Scientist: How does a nanobody grip a helical surface where greasy side chains lie among amides and an acid? It has to cover the nonpolar ones without stranding the polar ones away from water. The target is an X8 domain-containing protein from Pentapetalae.

Target sequence: MAKSTGSLVFLSIFTLLLSCNLGGHLKFANGMLDQESWCVAKPSTIDVALNDNIQYGCIALGDCKMIQPGGSCFYPNTLLNHASVVMNQYYAANGRNTWNCFFSGSGLFVVSDPSYANCTYA

Starting nanobody: EVQLVESGGGVVQPGGSLRLSCAASGFKYRPGFMYWYRQAAGIERELIARILGNGDIYYVDSVKGRFTISRDNSENTMYLQMNSLRAEDTGLYYCAAPQFNLETGEITKYWGQGTLVTVSS

Co-folded model of the target and the binder:
């Protein structure tokens, strides 16, 4: 009902506009960056793809100390963990655009901060 | 041992086409990036095209629309299709690929020996 009425702008006082229906990929000009999302590897991603993502991300970033021995994200020492950290670091460094989490279909957006212990996701 | 081997160079007339190949072997992990460089006589080696493991592609302006880079991940081989060749495309064509070493943190760029392309009337 409300929609058929041209959406939104009927209430100029508007704030309702913020309704910004979740249809959206809302590129709000309100200055609020969308910091609600992170990029991690889908749990089903095979090892070859996880290694590809690590190679790609670490070379693009220029270093990956956080997933190397002694790094804050090294443990658990699994490809899934290491790839997820790197994929998110890449995603964050490149503006958190949806295409930056594609990784040949292995990327998964999450809306809860995946950080743990000393490992802080960007 | 890590190797990059270029092939497909040769002599061609202006307006002609060549397809270069770069076969990668000996890498512990598939290269996340692969590059084509070109070196004309008396000039420093220049990057002309890059393809990433995710399929993203970059070209310098001088080759856009004429050259097409592609990659067969199953064979670990990169290609450069060169169309509408011009005299200024003459040079030695190299492929290159970086490799990240997780244990040491080093990024090493490996180079092929190059394949010669001559565009002459």
């Amino acid at each position: 009902m409300a929609k058929s009425t041209g959406s939104l702008v009927f209430l100029s006082i508007f704030t309702l506009l913020l309704s910004c229906n979740l249809g959206g990929h809302l590129k709000f000009a309100n200055g609020m960056l969308d910091q609600e999302s992170w990029c991690v590897a889908k749990p089903s991603t095979i090892d070859v793809a996880l290694n590809d993502n690590i190679q790609y991300g670490c070379i693009a970033l220029g270093d990956c100390k956080m997933i190397q021995p002694g790094g804050s994200c090294f443990y658990p020492n699994t490809l899934l963990n290491h790839a997820s950290v790197v994929m998110n670091q890449y995603y964050a460094a490149n503006g958190r655009n949806t295409w930056n989490c594609f990784f040949s279909g292995s990327g998964l957006f999450v809306v809860s901060d995946p950080s743990y212990a000393n490992c802080t996701y960007a | 041992e890590v190797q990059l081997v270029e092939s497909g160079g040769g002599v061609v007339q202006p307006g002609g086409s060549l397809r270069l190949s770069c076969a990668a072997s000996g890498f512990k992990y598939r290269p996340g990036f692969m590059y084509w460089y070109r070196q004309a006589a008396g000039i420093e080696r220049e990057l002309i095209a890059r393809i990433l493991g995710n399929g993203d592609i970059y070209y310098v302006d001088s080759v856009k629309g004429r050259f097409t880079i592609s990659r067969d991940n199953s064979e670990n081989t990169m290609y450069l299709q060169m169309n509408s060749l011009r005299a200024e495309d003459t040079g030695l064509y190299y492929c290159a690929a970086p490799q990240f070493n997780l244990e040491t943190g080093e990024i090493t760029k490996y180079w092929g020996q190059g394949t010669l392309v001559t565009v002459s009337s």

Colleague: The structures and binding effects, however believable, are computed rather than measured. Numbering runs sequentially along each chain, not by an antibody scheme. At the start, the binder's Arg30 forms a salt bridge with target Asp52, and its Phe33 rests on target Tyr56, Ile59 and Ala60.

Scientist: Should I expect the binder mutation proline 98 to tryptophan, in CDR3, to boost binding?

Colleague: No, expect essentially no change. Proline sits against target Ile59, whereas tryptophan only grazes Ile59 and Gln55. The extra bulk finds no snug fit, and Pro98 stays.

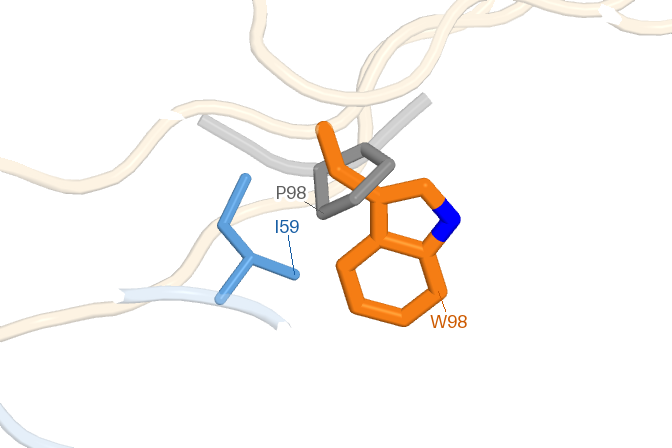
Proline 98 to tryptophan beside target Ile59, with the old side chain gray, the new one orange and target residues blue. Here and below, any dashes link polar atoms that lie close in one sampled model; the text goes by what most predictions agree on, which may be fewer bonds.

Scientist: Does asparagine 54 to glutamate, in CDR2, improve complementarity?

Colleague: No, predicted binding is about unchanged. Asparagine's packing and hydrogen bond with target Tyr56 give way to a faint contact with target Ser104, and binder Phe33 also leaves Tyr56. The contacts don't explain why this costs so little. Asn54 stays.

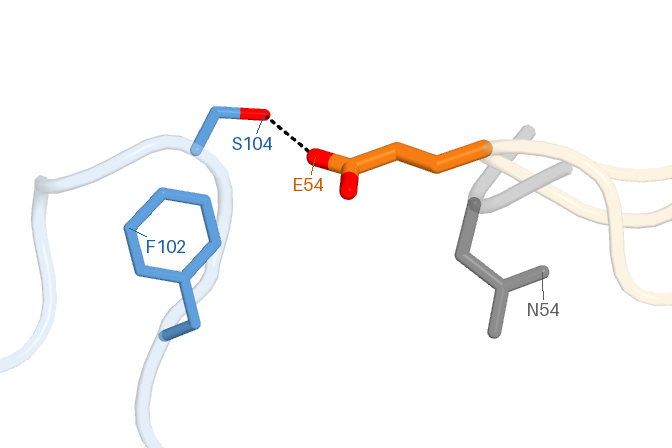
Asparagine 54 to glutamate near target Phe102 and Ser104, with the old binder laid onto the new pose.

Scientist: Evaluate glutamate 103 to serine, in CDR3: better binder, worse binder, or equivalent?

Colleague: Equivalent, by prediction. Either side chain merely brushes target Gln68, so the charge seems to contribute little. Glu103 is retained.

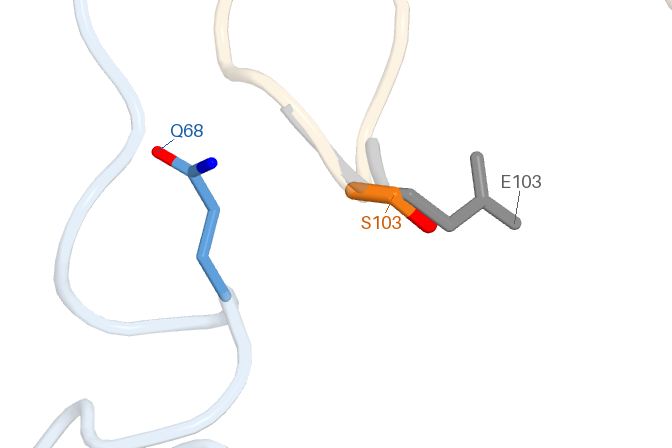
Glutamate 103 to serine beside target Gln68.

Scientist: Should I expect leucine 52 to threonine, in CDR2, to boost binding?

Colleague: Yes, a boost is likely. Both residues lie against target Tyr56, so the contacts offer no clear reason. Perhaps a smaller, partly polar side chain suits that ring and its hydroxyl. This mutant becomes the best design so far.

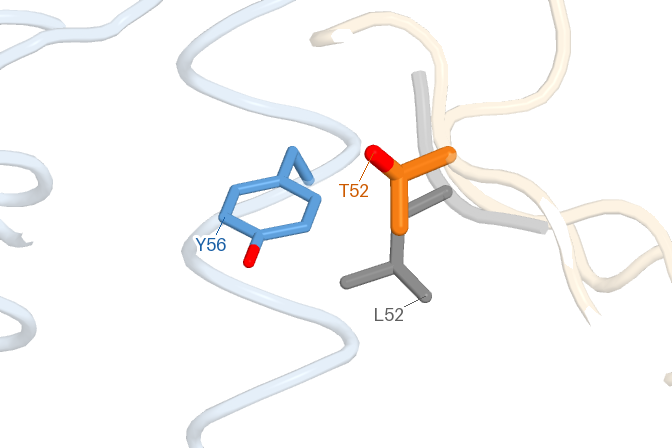
Leucine 52 to threonine beside target Tyr56.

Scientist: With Thr52 in place, does asparagine 54 to glutamate improve the fit?

Colleague: No, modelled binding is about the same. Asparagine now leans on target Phe103. Glutamate keeps that contact and adds hydrogen bonds to the backbone and side chain of target Ser104, which may only repay the cost of pulling a carboxylate from water. Asn54 remains.

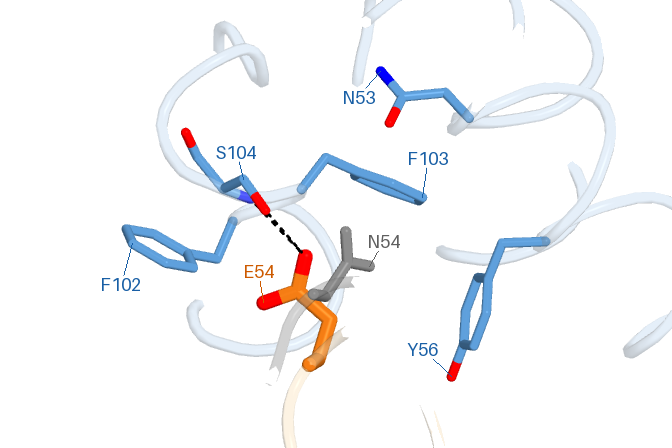
Asparagine 54 to glutamate among target Asn53, Tyr56, Phe102, Phe103 and Ser104.

Scientist: Evaluate phenylalanine 100 to histidine, in CDR3: better, worse, or equivalent?

Colleague: A far worse binder is predicted. Phenylalanine nestles against target Cys58, Ile59, Cys64 and Gln68, while its backbone hydrogen-bonds to Gln55. The mutant cannot be placed reliably on the target. Histidine is probably too polar for this largely nonpolar patch, and Phe100 stays.

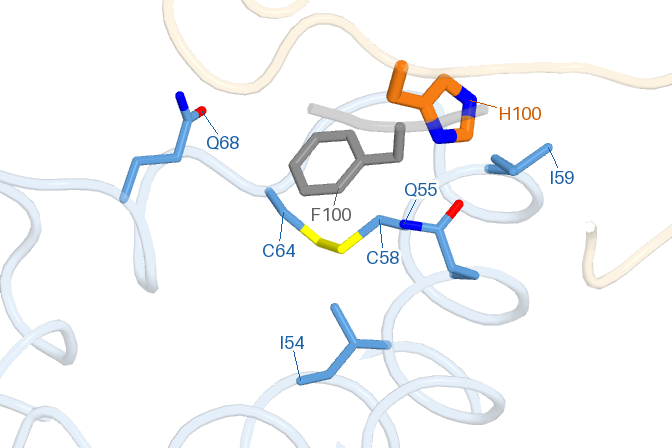
Phenylalanine 100 to histidine, laid onto the earlier pose, among target Ile54, Gln55, Cys58, Ile59, Cys64 and Gln68.

Scientist: Should I expect leucine 102 to aspartate, in the same loop, to boost binding?

Colleague: No, expect a steep decline. Leucine covers target Ile67 and Gln68 and makes a backbone hydrogen bond to Gln68. With aspartate, no trustworthy complex emerges, plausibly because a charge against isoleucine loses water and gains no partner. Leu102 is kept.

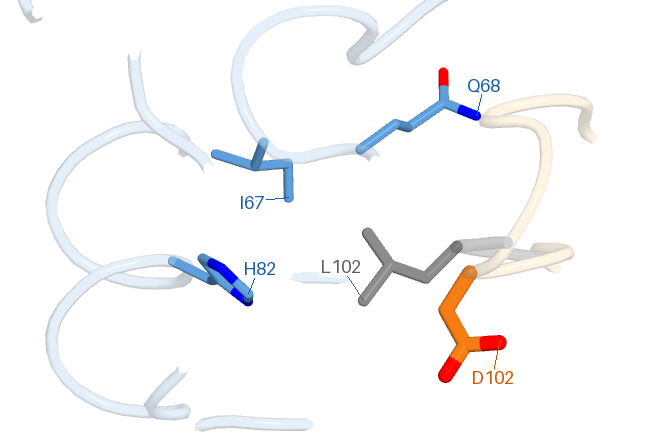
Leucine 102 to aspartate, laid onto the earlier pose, near target Ile67, Gln68 and His82.

Scientist: Does aspartate 56 to threonine, in CDR2, improve complementarity?

Colleague: No, computed binding hardly moves. Both residues just skim target Tyr56, suggesting a peripheral position. The binder keeps Asp56.

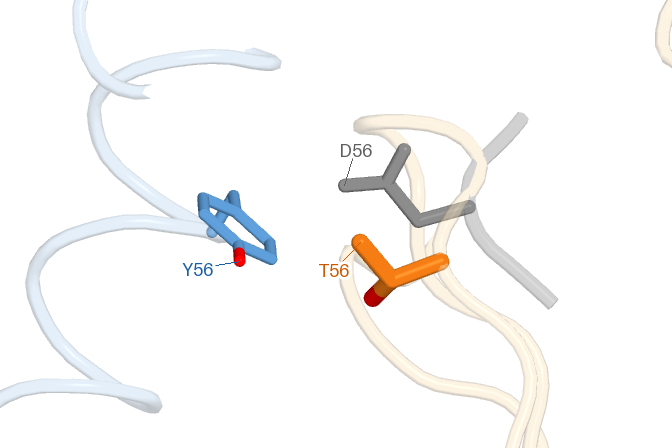
Aspartate 56 to threonine beside target Tyr56.

Scientist: Is tyrosine 29 to glutamine, in CDR1, better, worse, or equivalent?

Colleague: Worse, by prediction. Tyrosine lies against target Asn51 and Gln55, which glutamine scarcely reaches. A flat ring likely offers those amides a steadier surface than a flexible chain does. The mutation is dropped.

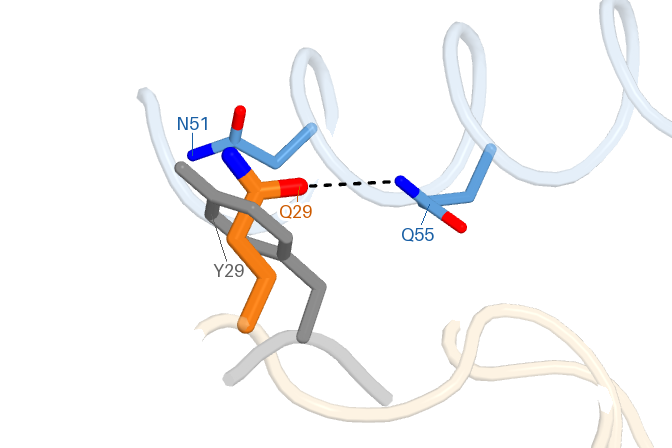
Tyrosine 29 to glutamine beside target Asn51 and Gln55.

Scientist: Should I expect threonine 104 to histidine, in CDR3, to boost binding?

Colleague: No, expect a decline. Each makes only glancing contact with target Gln68, but binder Leu102 loses its backbone hydrogen bond to that residue. The larger side chain may shift the loop. Thr104 stays.

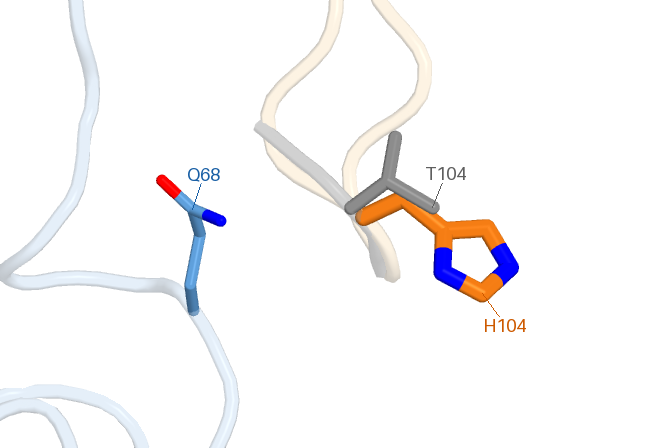
Threonine 104 to histidine beside target Gln68.

Scientist: Does glycine 105 to aspartate, next along the loop, improve the interface?

Colleague: No, predicted binding worsens sharply. Glycine only grazes target Gln68, yet the mutant has no dependable bound arrangement. That light contact cannot explain the loss; the loop may need glycine's small size or backbone freedom. Gly105 remains.

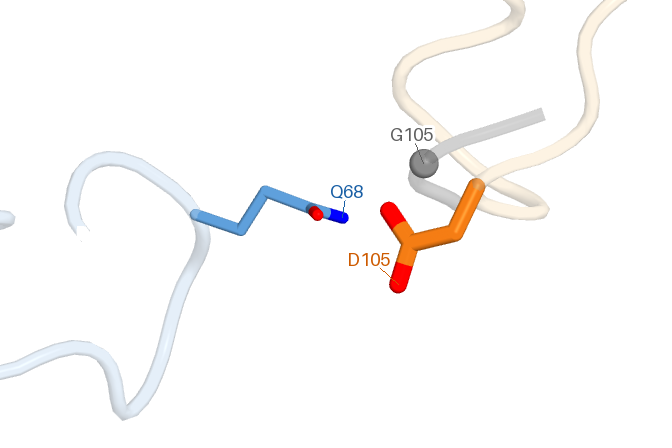
Glycine 105 to aspartate, laid onto the earlier pose, beside target Gln68.

Scientist: Evaluate glycine 105 to tyrosine: better, worse, or equivalent?

Colleague: A worse binder, as modelled. Tyrosine gains packing against target Gln68 and Pro69, and binder Phe100 trades target Gln68 for Ile54. However, binder Leu102 loses both its contact with target Ile67 and its backbone bond to Gln68. Adding a side chain here seems to disturb the neighbours, so glycine is kept.

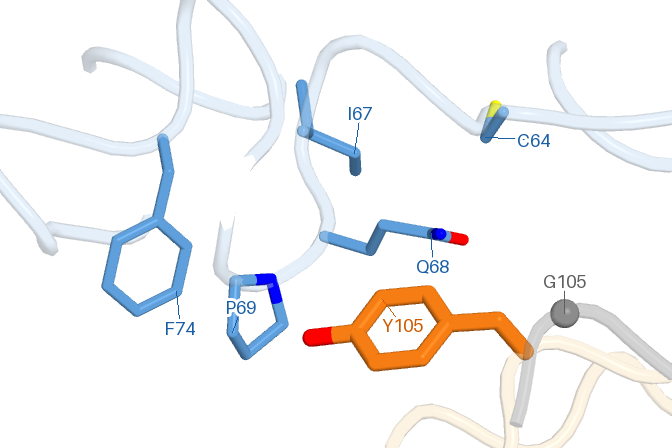
Glycine 105 to tyrosine among target Cys64, Ile67, Gln68, Pro69 and Phe74.

Scientist: Should I expect tyrosine 29 to histidine to boost binding?

Colleague: Yes, a boost is predicted. Histidine preserves the packing against target Asn51 and Gln55 that glutamine loosens, consistent with a preference for rings. The contacts don't reveal why it beats tyrosine. His29 joins Thr52 in the best design so far.

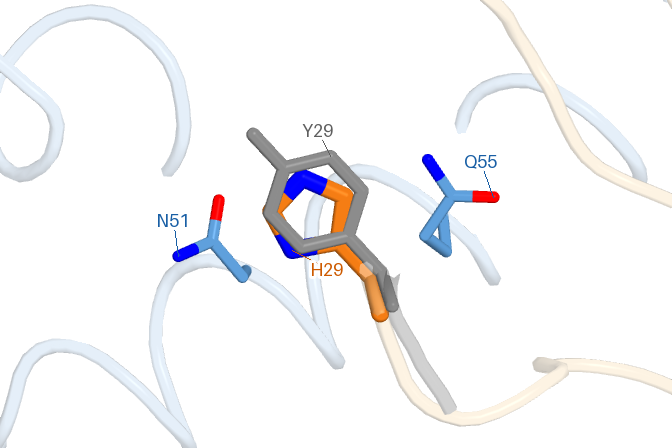
Tyrosine 29 to histidine beside target Asn51 and Gln55.

Scientist: Do histidine 29 to phenylalanine and leucine 102 to serine together improve complementarity?

Colleague: No, computed binding is far worse. Phenylalanine still meets target Asn51 and Gln55. Serine keeps the backbone bond to target Gln68 but loses leucine's packing against Ile67 and Gln68. Binder Gly105 gains a backbone bond to Gln68, while binder Phe100 slips off it. The missing leucine is a plausible cause, though the two effects aren't separated. Neither mutation is kept.

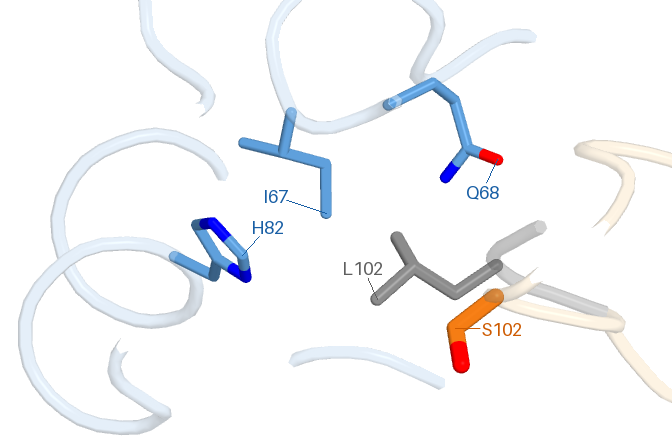
Leucine 102 to serine near target Ile67, Gln68 and His82.

Scientist: Evaluate glycine 32 to proline, in CDR1: better, worse, or equivalent?

Colleague: A better binder is expected. Glycine hardly reaches target Tyr56, whereas proline presses against Gln55, Tyr56 and Ile59, although binder Phe100 loses its packing with target Gln68. The ring probably fills space along the helix and may stiffen the loop. Pro32 is carried forward.

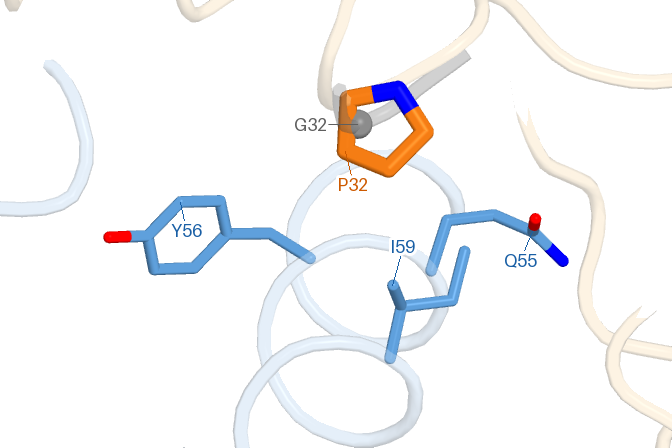
Glycine 32 to proline beside target Gln55, Tyr56 and Ile59.

Scientist: Should I expect histidine 29 to tyrosine, with glutamate 103 to tyrosine, to boost binding?

Colleague: Yes, expect a boost. Position 29 keeps its contacts with target Asn51 and Gln55. Where glutamate only skims target Gln68 and Pro69, Tyr103 settles against Pro69 and Phe74, though binder Gln99 loses a hydrogen bond to target Gln55. The new aromatic packing could explain the gain, but neither mutation is tested alone in this design. Both enter the best design so far.

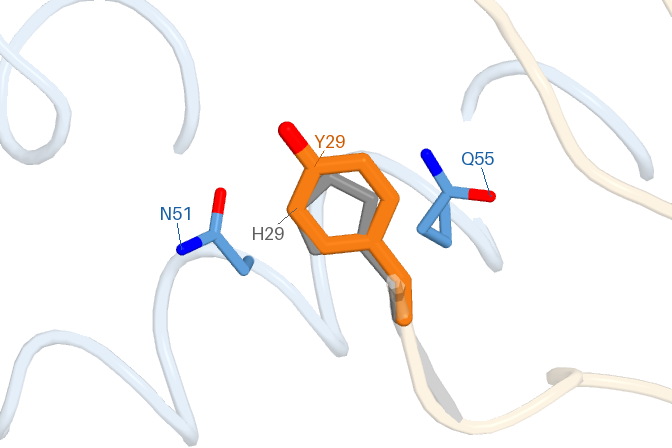
Histidine 29 to tyrosine beside target Asn51 and Gln55.

Scientist: Does leucine 102 to threonine improve the fit?

Colleague: No, predicted binding worsens. Leucine's packing with target Ile67 and Gln68 and its backbone bond give way to faint contacts with Ile54, Gln55 and Gln68. Binder Tyr103 also leaves target Phe74. Threonine appears too short and polar to seat the loop, so Leu102 stays.

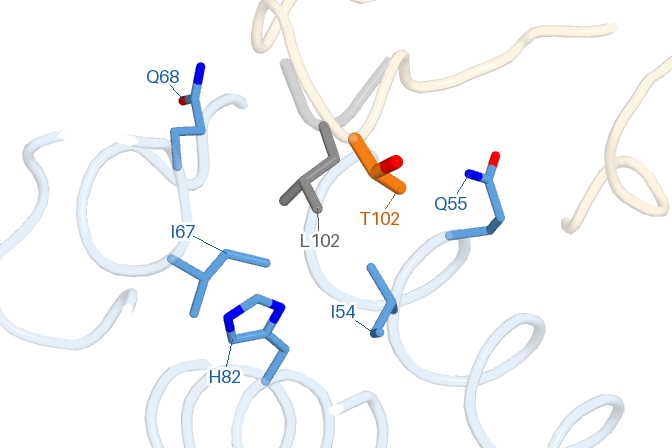
Leucine 102 to threonine among target Ile54, Gln55, Ile67, Gln68 and His82.

Scientist: Is isoleucine 107 to aspartate, in CDR3, better, worse, or equivalent?

Colleague: Far worse, by prediction. Isoleucine covers target Ile59 and Gly62, and the mutant finds no convincing position on the target. A carboxylate presumably has nothing to pair with on that nonpolar surface. Ile107 is retained.

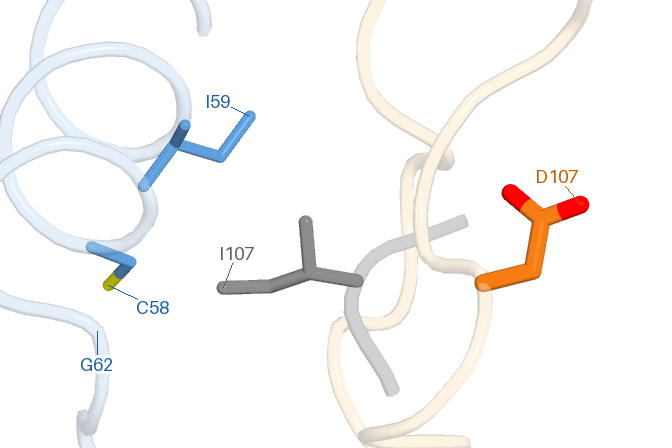
Isoleucine 107 to aspartate, laid onto the earlier pose, near target Cys58, Ile59 and Gly62.

Scientist: Which design ranks best overall?

Colleague: The one with Pro32, Thr52 and Tyr103, and position 29 back at tyrosine. It is predicted to bind far better than the start, with a confidently modelled interface.

Its sequence is: EVQLVESGGGVVQPGGSLRLSCAASGFKYRPPFMYWYRQAAGIERELIARITGNGDIYYVDSVKGRFTISRDNSENTMYLQMNSLRAEDTGLYYCAAPQFNLYTGEITKYWGQGTLVTVSS

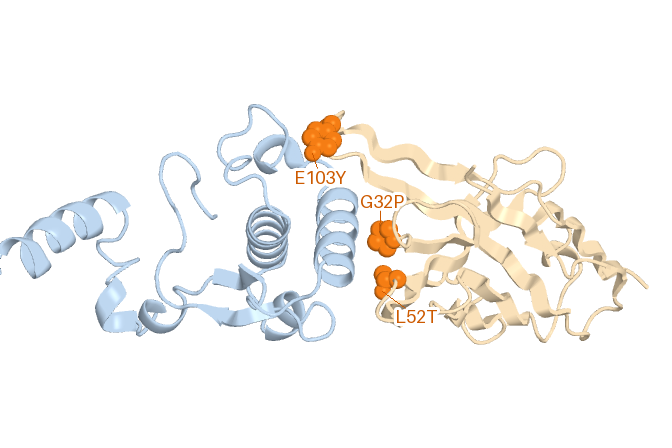
The whole final complex, with the target pale blue, the binder pale orange and side chains that differ from the start as orange spheres.

Scientist: So what does this target want from a binder?

Colleague: The predictions favor a nonpolar CDR3 core: Phe100 against target Cys58, Ile59 and Cys64, Leu102 against target Ile67 and Gln68, and Ile107 against target Ile59 and Gly62. Backbone hydrogen bonds from that loop serve target Gln55 and Gln68.

Around this core, they favor a binder with proline at 32, threonine at 52 and a ring such as histidine or tyrosine at 29. Tyrosine at 103 looks useful, though its support comes from a paired change. Binder Arg30 and Phe33 keep their contacts but are never varied, and the mutations tried at 54, 56 and 98 make little difference.

They argue against polar or charged replacements at binder positions 100, 102 and 107, histidine at 104, and giving up glycine at 105, where even a residue that makes more contact comes with weaker predicted binding.